# Minibinder design against an HPt domain-containing protein from Gemmobacter

The starting design is a 65-residue helical minibinder that lays its first and third helices against a largely helical site on the target, an HPt domain-containing protein from Gemmobacter. All complexes here are computer models, and every binding outcome is a prediction drawn from them.

Target sequence: MFGWFRIEGFLMDLLDTSVIDDVRDALGDDAYLGFVRRMLSEMRGLGPVLTGLQGDPEALAQAAHRAAGSAVSVGASGLHGRLKAIEDSARAGGDCSALVGGLDAEIDATEAAIGALLA

Starting design: DNFEKAFRILVRLLRGLKNGEITPEEFVELFKELAKDSGMDKSDLRALLRIFEELYGAIEEERKR

The two are predicted to dock like this:
């Protein structure tokens, strides 16, 4: 079993490595890690925040939209997709509770995946 | 999507500026074209500028070491 292929498959589920490679090339790995920590820390605890906004669809959509931009910037394609789904559902008047409920776990997994990629 | 495309171009411009491949004046002109061509609204452009500030700050912090 080739560990490289297993790691690459896991990373492709959560991360866009093409984006990550571009940013790493521009910043270097140490600066990239600092940038990632700052951007992901802004999203820490976002699950409860969005849960509290479910009575205000516009505010919910705006918060998800802003967080989706941060996810793009770190190459977190899985997180970006979830946040866009929350935004779209909120604007359609839909129930986002399942998507929001998994959000903090995916943020944690994304941070771990980027850490493993840089290790 | 338009934001991700704009972000990728921004990263390339930043690398060019850092490496001396483009001047600060050329960077500003290319960034204006990016903003114009992106189709992003003002809130997305503001988010992109904030992300640029974080990227540039991260580079400057590392350079000091």
């Amino acid at each position: 079993m080739f560990g490289w292929f297993r790691i690459e498959g896991f990373l492709m589920d959560l991360l866009d490595t093409s984006v990550i490679d571009d940013v790493r090339d521009a910043l270097g790995d140490d600066a990239y890690l600092g940038f990632v920590r700052r951007m992901l820390s802004e999203m820490r605890g976002l699950g409860p925040v969005l849960t509290g906004l479910q009575g205000d669809p516009e505010a919910l959509a705006q918060a998800a939209h802003r967080a989706a931009g941060s996810a793009v910037s770190v190459g977190a394609s899985g997180l970006h997709g979830r946040l866009k789904a929350i935004e779209d559902s909120a604007r359609a008047g839909g129930d986002c509770s399942a998507l929001v409920g998994g959000l903090d776990a995916e943020i944690d997994a994304t941070e771990a995946a980027i850490g493993a990629l840089l290790a | 999507d338009n934001f991700e495309k704009a972000f990728r171009i921004l990263v390339r411009l930043l690398r060019g500026l850092k490496n001396g491949e483009i001047t600060p004046e050329e960077f500003v002109e290319l960034f204006k074209e990016l903003a114009k061509d992106s189709g992003m609204d003002k809130s997305d452009l503001r988010a992109l500028l904030r992300i640029f500030e974080e990227l540039y700050g991260a580079i400057e912090e590392e350079r000091k070491r």

On binder helix 1, F3, F7 and V11 cover a patch formed by target V23, G69, V72 and S73, while R8 pairs with target D16 and D22. On helix 3, I51, L55 and I59 lie along target F35 and L27. Binder R50 forms a salt bridge with target E42, and binder D44 hydrogen-bonds to target H65.

Each design is compared with its parent, the best sequence up to that point. Mutations always refer to the binder.

## 1. I51F and L55K

With I51F and L55K, predicted affinity falls sharply. In the parent, these helix 3 residues both touch target F35, with I51 also reaching S73 and L55 reaching L27. The variant cannot be placed reliably, so its contacts are unknown. A bulky ring may crowd the site, and lysine brings charge to a nonpolar surface, but either could be responsible. The parent stays.

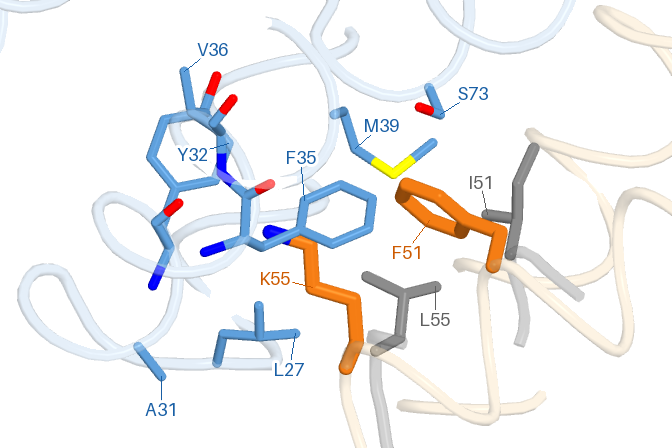
I51F and L55K laid onto the parent's pose near target L27, F35 and S73, with old side chains gray, new ones orange and target residues blue. Only one of the repeated predictions is pictured each time, with dashes for its possible hydrogen bonds; the text goes by what most predictions agree on, which may be fewer bonds.

## 2. D44Y

The D44Y design is predicted to bind worse. The parent's aspartate, on helix 3, hydrogen-bonds to target H65, whereas the tyrosine variant has no dependable binding mode. A large ring may be a poor substitute for a short polar group here. D44 is retained.

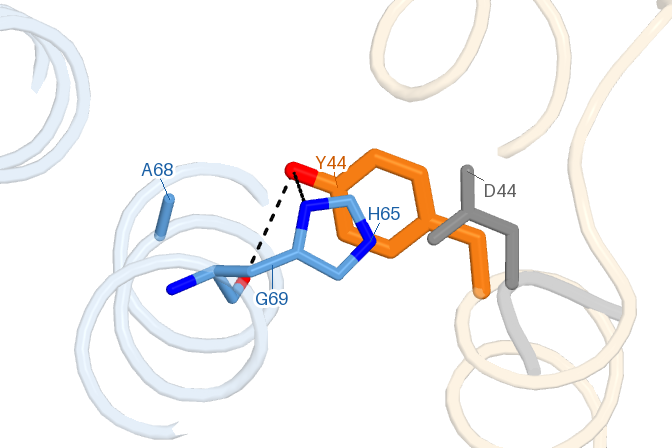
D44Y beside target H65, A68 and G69.

## 3. R15K and L34M

Together, R15K and L34M improve the modelled interface. On helix 1, R15 rests against target A26; lysine keeps that contact and adds a salt bridge to target D25. Position 34, on helix 2, has no lasting target contact with either side chain. The new charge pair is the likelier explanation, although neither mutation is tested alone. This design becomes the parent.

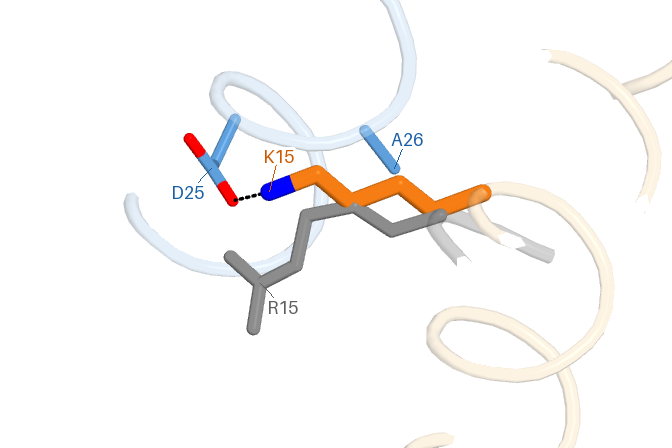
R15K next to target D25 and A26.

## 4. F7V and E62N

The predicted effect of F7V with E62N is strongly negative. Binder F7 spans target V19, V23 and S73, but the smaller valine reaches only V72 and S73. On helix 3, N62 exchanges glutamate's contacts with target D30 and A31 for a hydrogen bond to the target L27 backbone.

The binder shifts, and its R8 loses its bonds to target S18 and D22. Losing the ring plausibly unseats helix 1, though E62N may contribute. Both mutations are dropped.

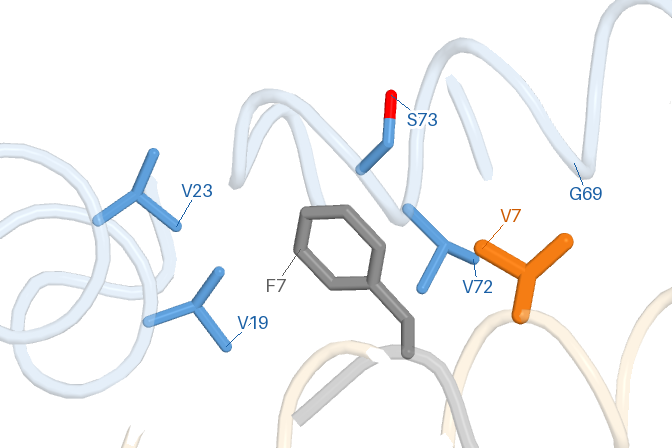
F7V among target V19, V23, V72 and S73.

## 5. K18H

Predicted affinity falls with K18H. The lysine on helix 1 donates a hydrogen bond to the backbone of target A26, while the shorter histidine makes no persistent contact in this model. Binder R50 also loses touch with target R66. These losses may contribute to the decline, and lysine stays.

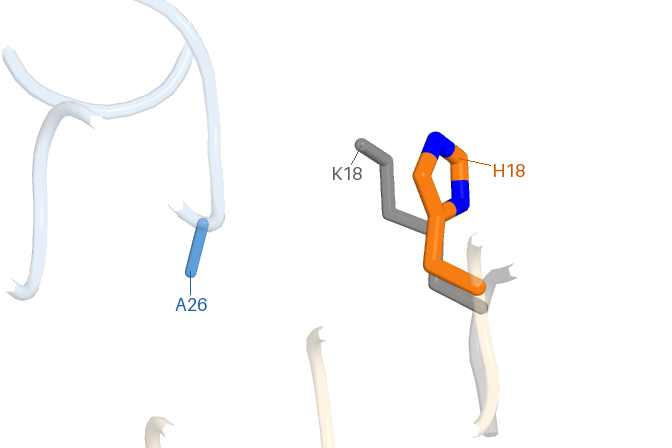
K18H near target A26.

## 6. F3L and I51F

Combining F3L with I51F is predicted to be highly deleterious. In the parent, F3 covers target G69 and V72, and I51 sits against target F35 and S73. The variant's placement is too uncertain to read contacts from. Leucine offers less flat surface at position 3, while phenylalanine adds bulk at 51. I51F is shared with design 1, which makes it suspect without proving it the cause. Neither mutation is kept.

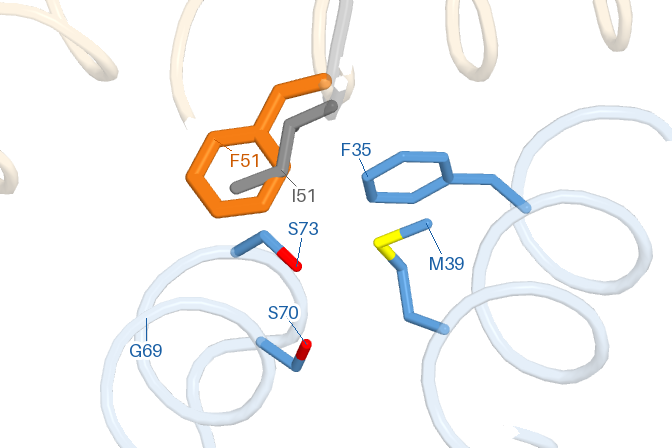
I51F near target F35, M39 and S73.

## 7. D44N and R50A

The modelled interface deteriorates with D44N and R50A. Asparagine preserves the hydrogen bond to target H65, but without aspartate's charge. Alanine, on helix 3, gives up arginine's salt bridge to target E42 and its contact with target R66. The cost could come from either position, and the parent is unchanged.

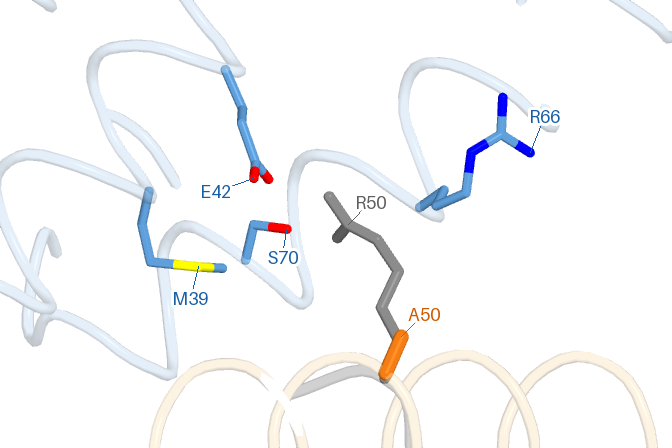
R50A facing target E42 and R66.

## 8. E4F and E61M

The design carrying E4F and E61M is predicted to bind much worse. On helix 1, E4 touches target V72 but lies near the like-charged target D16. On helix 3, E61 forms a salt bridge with target R38. The variant yields no trustworthy pose. Methionine cannot replace that bridge, and any relief of repulsion at position 4 apparently fails to compensate, though the two effects are not separated. Both glutamates remain.

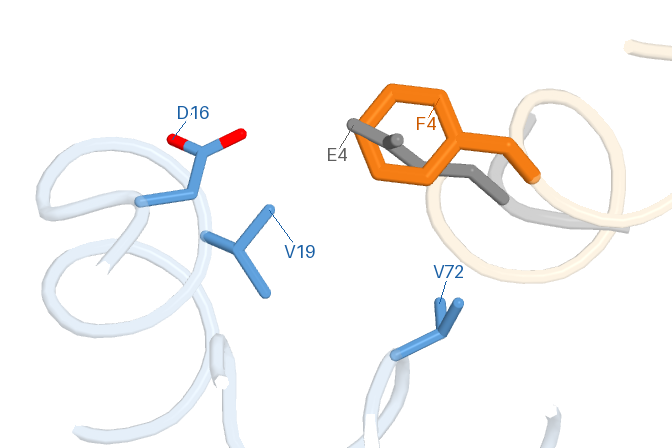
E4F near target D16, V19 and V72.

## 9. R50N

R50N is predicted to be neutral. Arginine pairs with target E42 while lying against the positively charged target R66; asparagine only grazes the two. Attraction and repulsion may therefore roughly cancel for arginine. This also suggests that the lost salt bridge alone does not explain design 7. The parent keeps R50.

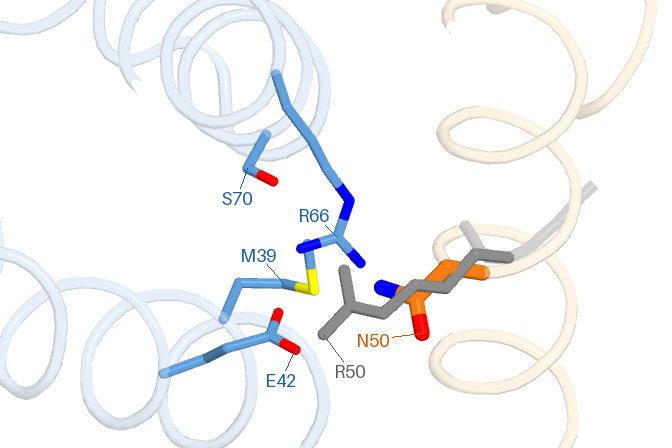
R50N near target E42 and R66.

## 10. L55M

Predicted affinity rises substantially with L55M. Like leucine, methionine nestles against target L27 and F35, and elsewhere binder R50 loses its contact with target R66. These contacts do not explain so large a gain. One possibility is that the flexible, unbranched side chain fits the nonpolar surface more closely. M55 is carried forward.

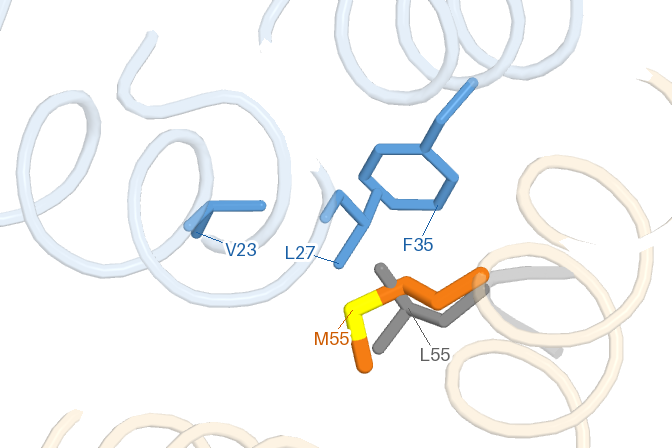
L55M among target V23, L27 and F35.

## 11. K18R and I51L

K18R with I51L leaves predicted affinity essentially unchanged. Arginine hydrogen-bonds to the target backbone at both A26 and L27, where lysine reaches only A26. Leucine keeps isoleucine's contact with target S73 but loses target F35. Elsewhere, binder D1 gains a hydrogen bond to target H80. Gains and losses may offset each other, and neither mutation is adopted.

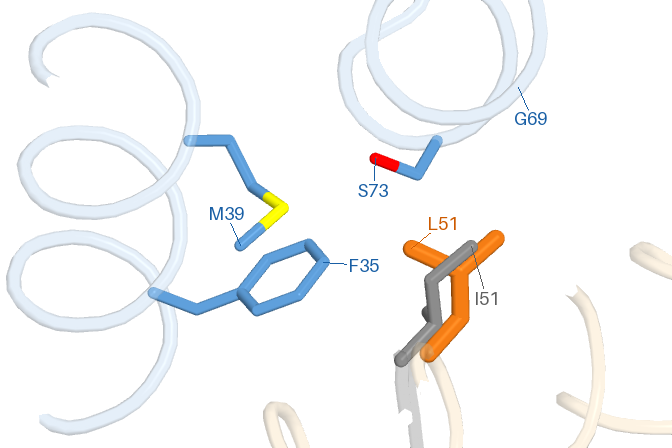
I51L near target F35 and S73.

## 12. I59L

The I59L design is predicted to bind about as well as its parent. Either side chain on helix 3 leans on target L27, suggesting that this spot needs nonpolar bulk but is indifferent to where the chain branches. I59 stays.

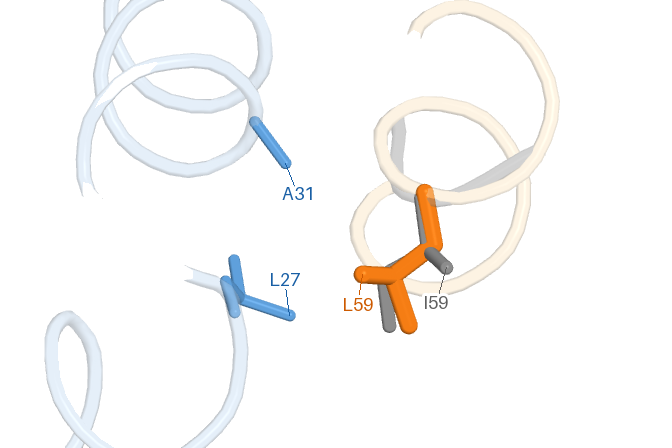
I59L beside target L27 and A31.

## 13. A47I and R50H

For A47I with R50H, the predicted effect is positive. On helix 3, A47 has no regular target contact, whereas isoleucine reaches target R66. Histidine replaces the salt bridge to target E42 with a hydrogen bond and close packing against the same residue.

The pair plausibly adds contact area while removing a positive charge from the vicinity of target R66, but the credit cannot be divided. This design becomes the parent.

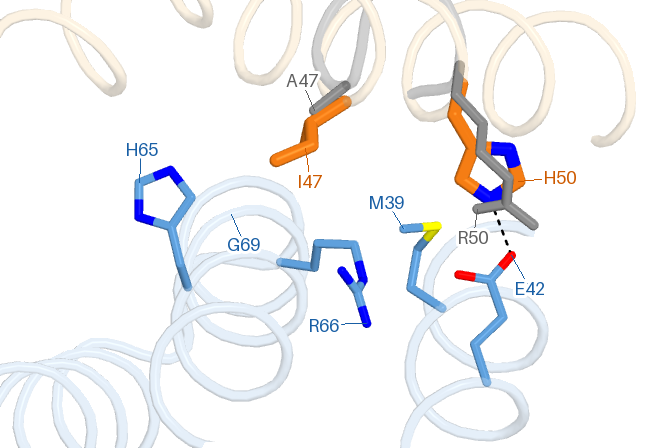
A47I and R50H near target E42, H65 and R66.

## 14. P24L and S43E

Introducing P24L and S43E makes no appreciable predicted difference. Position 24, on helix 2, does not engage the target as proline or leucine. On helix 3, S43 also lacks a stable partner, while glutamate forms a salt bridge with target R66. That bridge brings no evident benefit, and the parent stands.

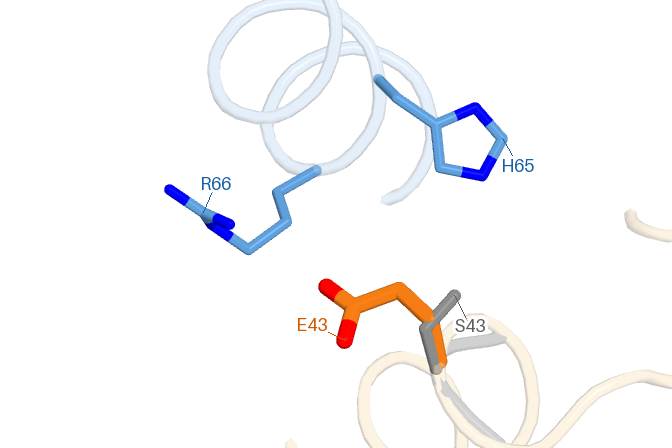
S43E near target H65 and R66.

## 15. K18H and A58E

K18H with A58E is predicted to be deleterious. K18 only brushes target A26 and L27 in this parent, and histidine now hydrogen-bonds to the A26 backbone. On helix 3, A58 touches target F35; glutamate adds target A31 and G34 and a salt bridge to R38.

The added contacts do not account for the decline. Placing a charge against a nonpolar patch may be costly, but K18H is also unfavorable alone in design 5, so a missing hydrogen bond may not be its whole problem. Both mutations are discarded.

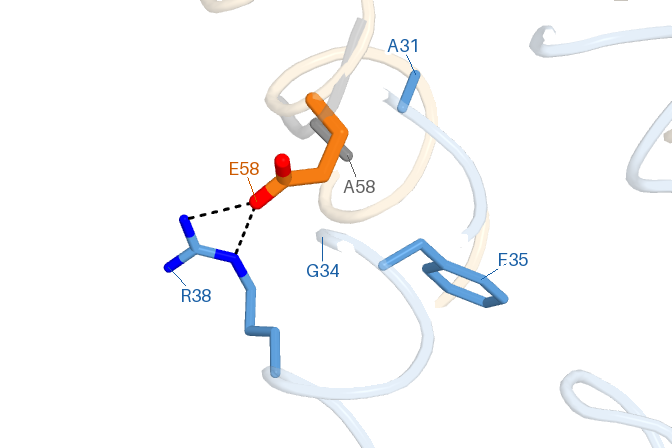
A58E among target A31, G34, F35 and R38.

## 16. S43E

On its own, S43E is predicted to be neutral. Glutamate again bridges to target R66, where serine makes no lasting contact. At the edge of the site, competition from water probably leaves such a pair worth little. S43 is retained.

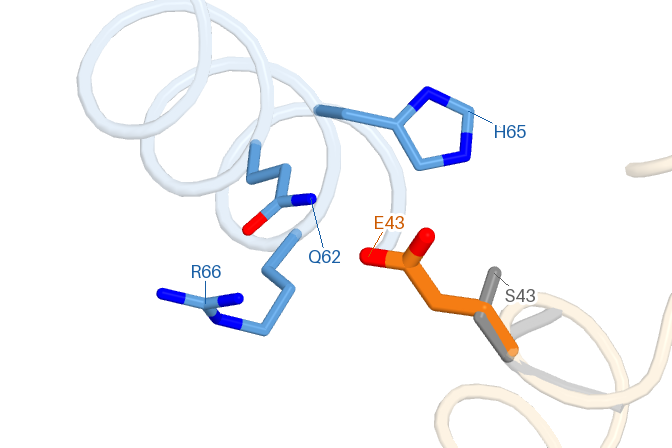
S43E beside target Q62, H65 and R66.

## The final design

The best design overall is design 13, which carries R15K, L34M, A47I, R50H and L55M. It has a confidently modelled interface and is predicted to bind far better than the start.

Final sequence: DNFEKAFRILVRLLKGLKNGEITPEEFVELFKEMAKDSGMDKSDLRILLHIFEEMYGAIEEERKR

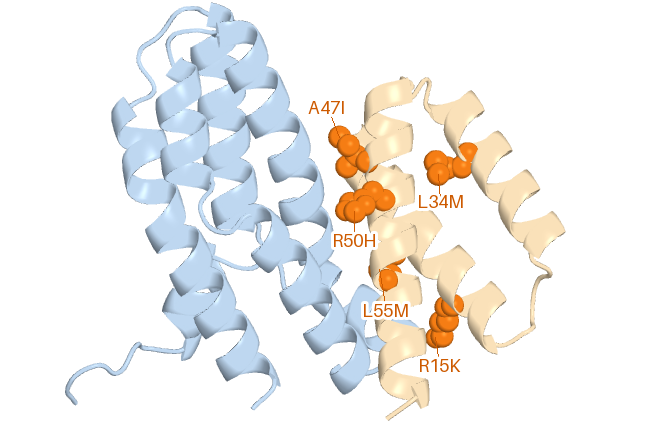
The whole final complex, with the target pale blue, the binder pale orange and side chains that differ from the start shown as orange spheres.

## What this target wants

The predictions favor a nonpolar core spanning both binding helices. Binder F3, F7 and V11 cover the patch around target V23 and V72, while I51, M55, A58 and I59 line target F35 and L27. Methionine at 55 gives the clearest single gain, and position 59 accepts isoleucine or leucine.

Around that core, the favored models pair binder R8 with target D22, K15 with D25, and E54 and E61 with R38. They keep a short polar side chain at 44 for target H65, and combine a nonpolar residue at 47 against target R66 with histidine at 50 for target E42.

The predictions argue against tyrosine at 44 and histidine at 18. Less certainly, since these appear only in pairs, they discourage smaller side chains at 3 or 7, phenylalanine at 51, charge at 55 or 58, and replacing the glutamates at 4 and 61 with nonpolar residues. An extra peripheral salt bridge, as at 43, need not raise predicted affinity.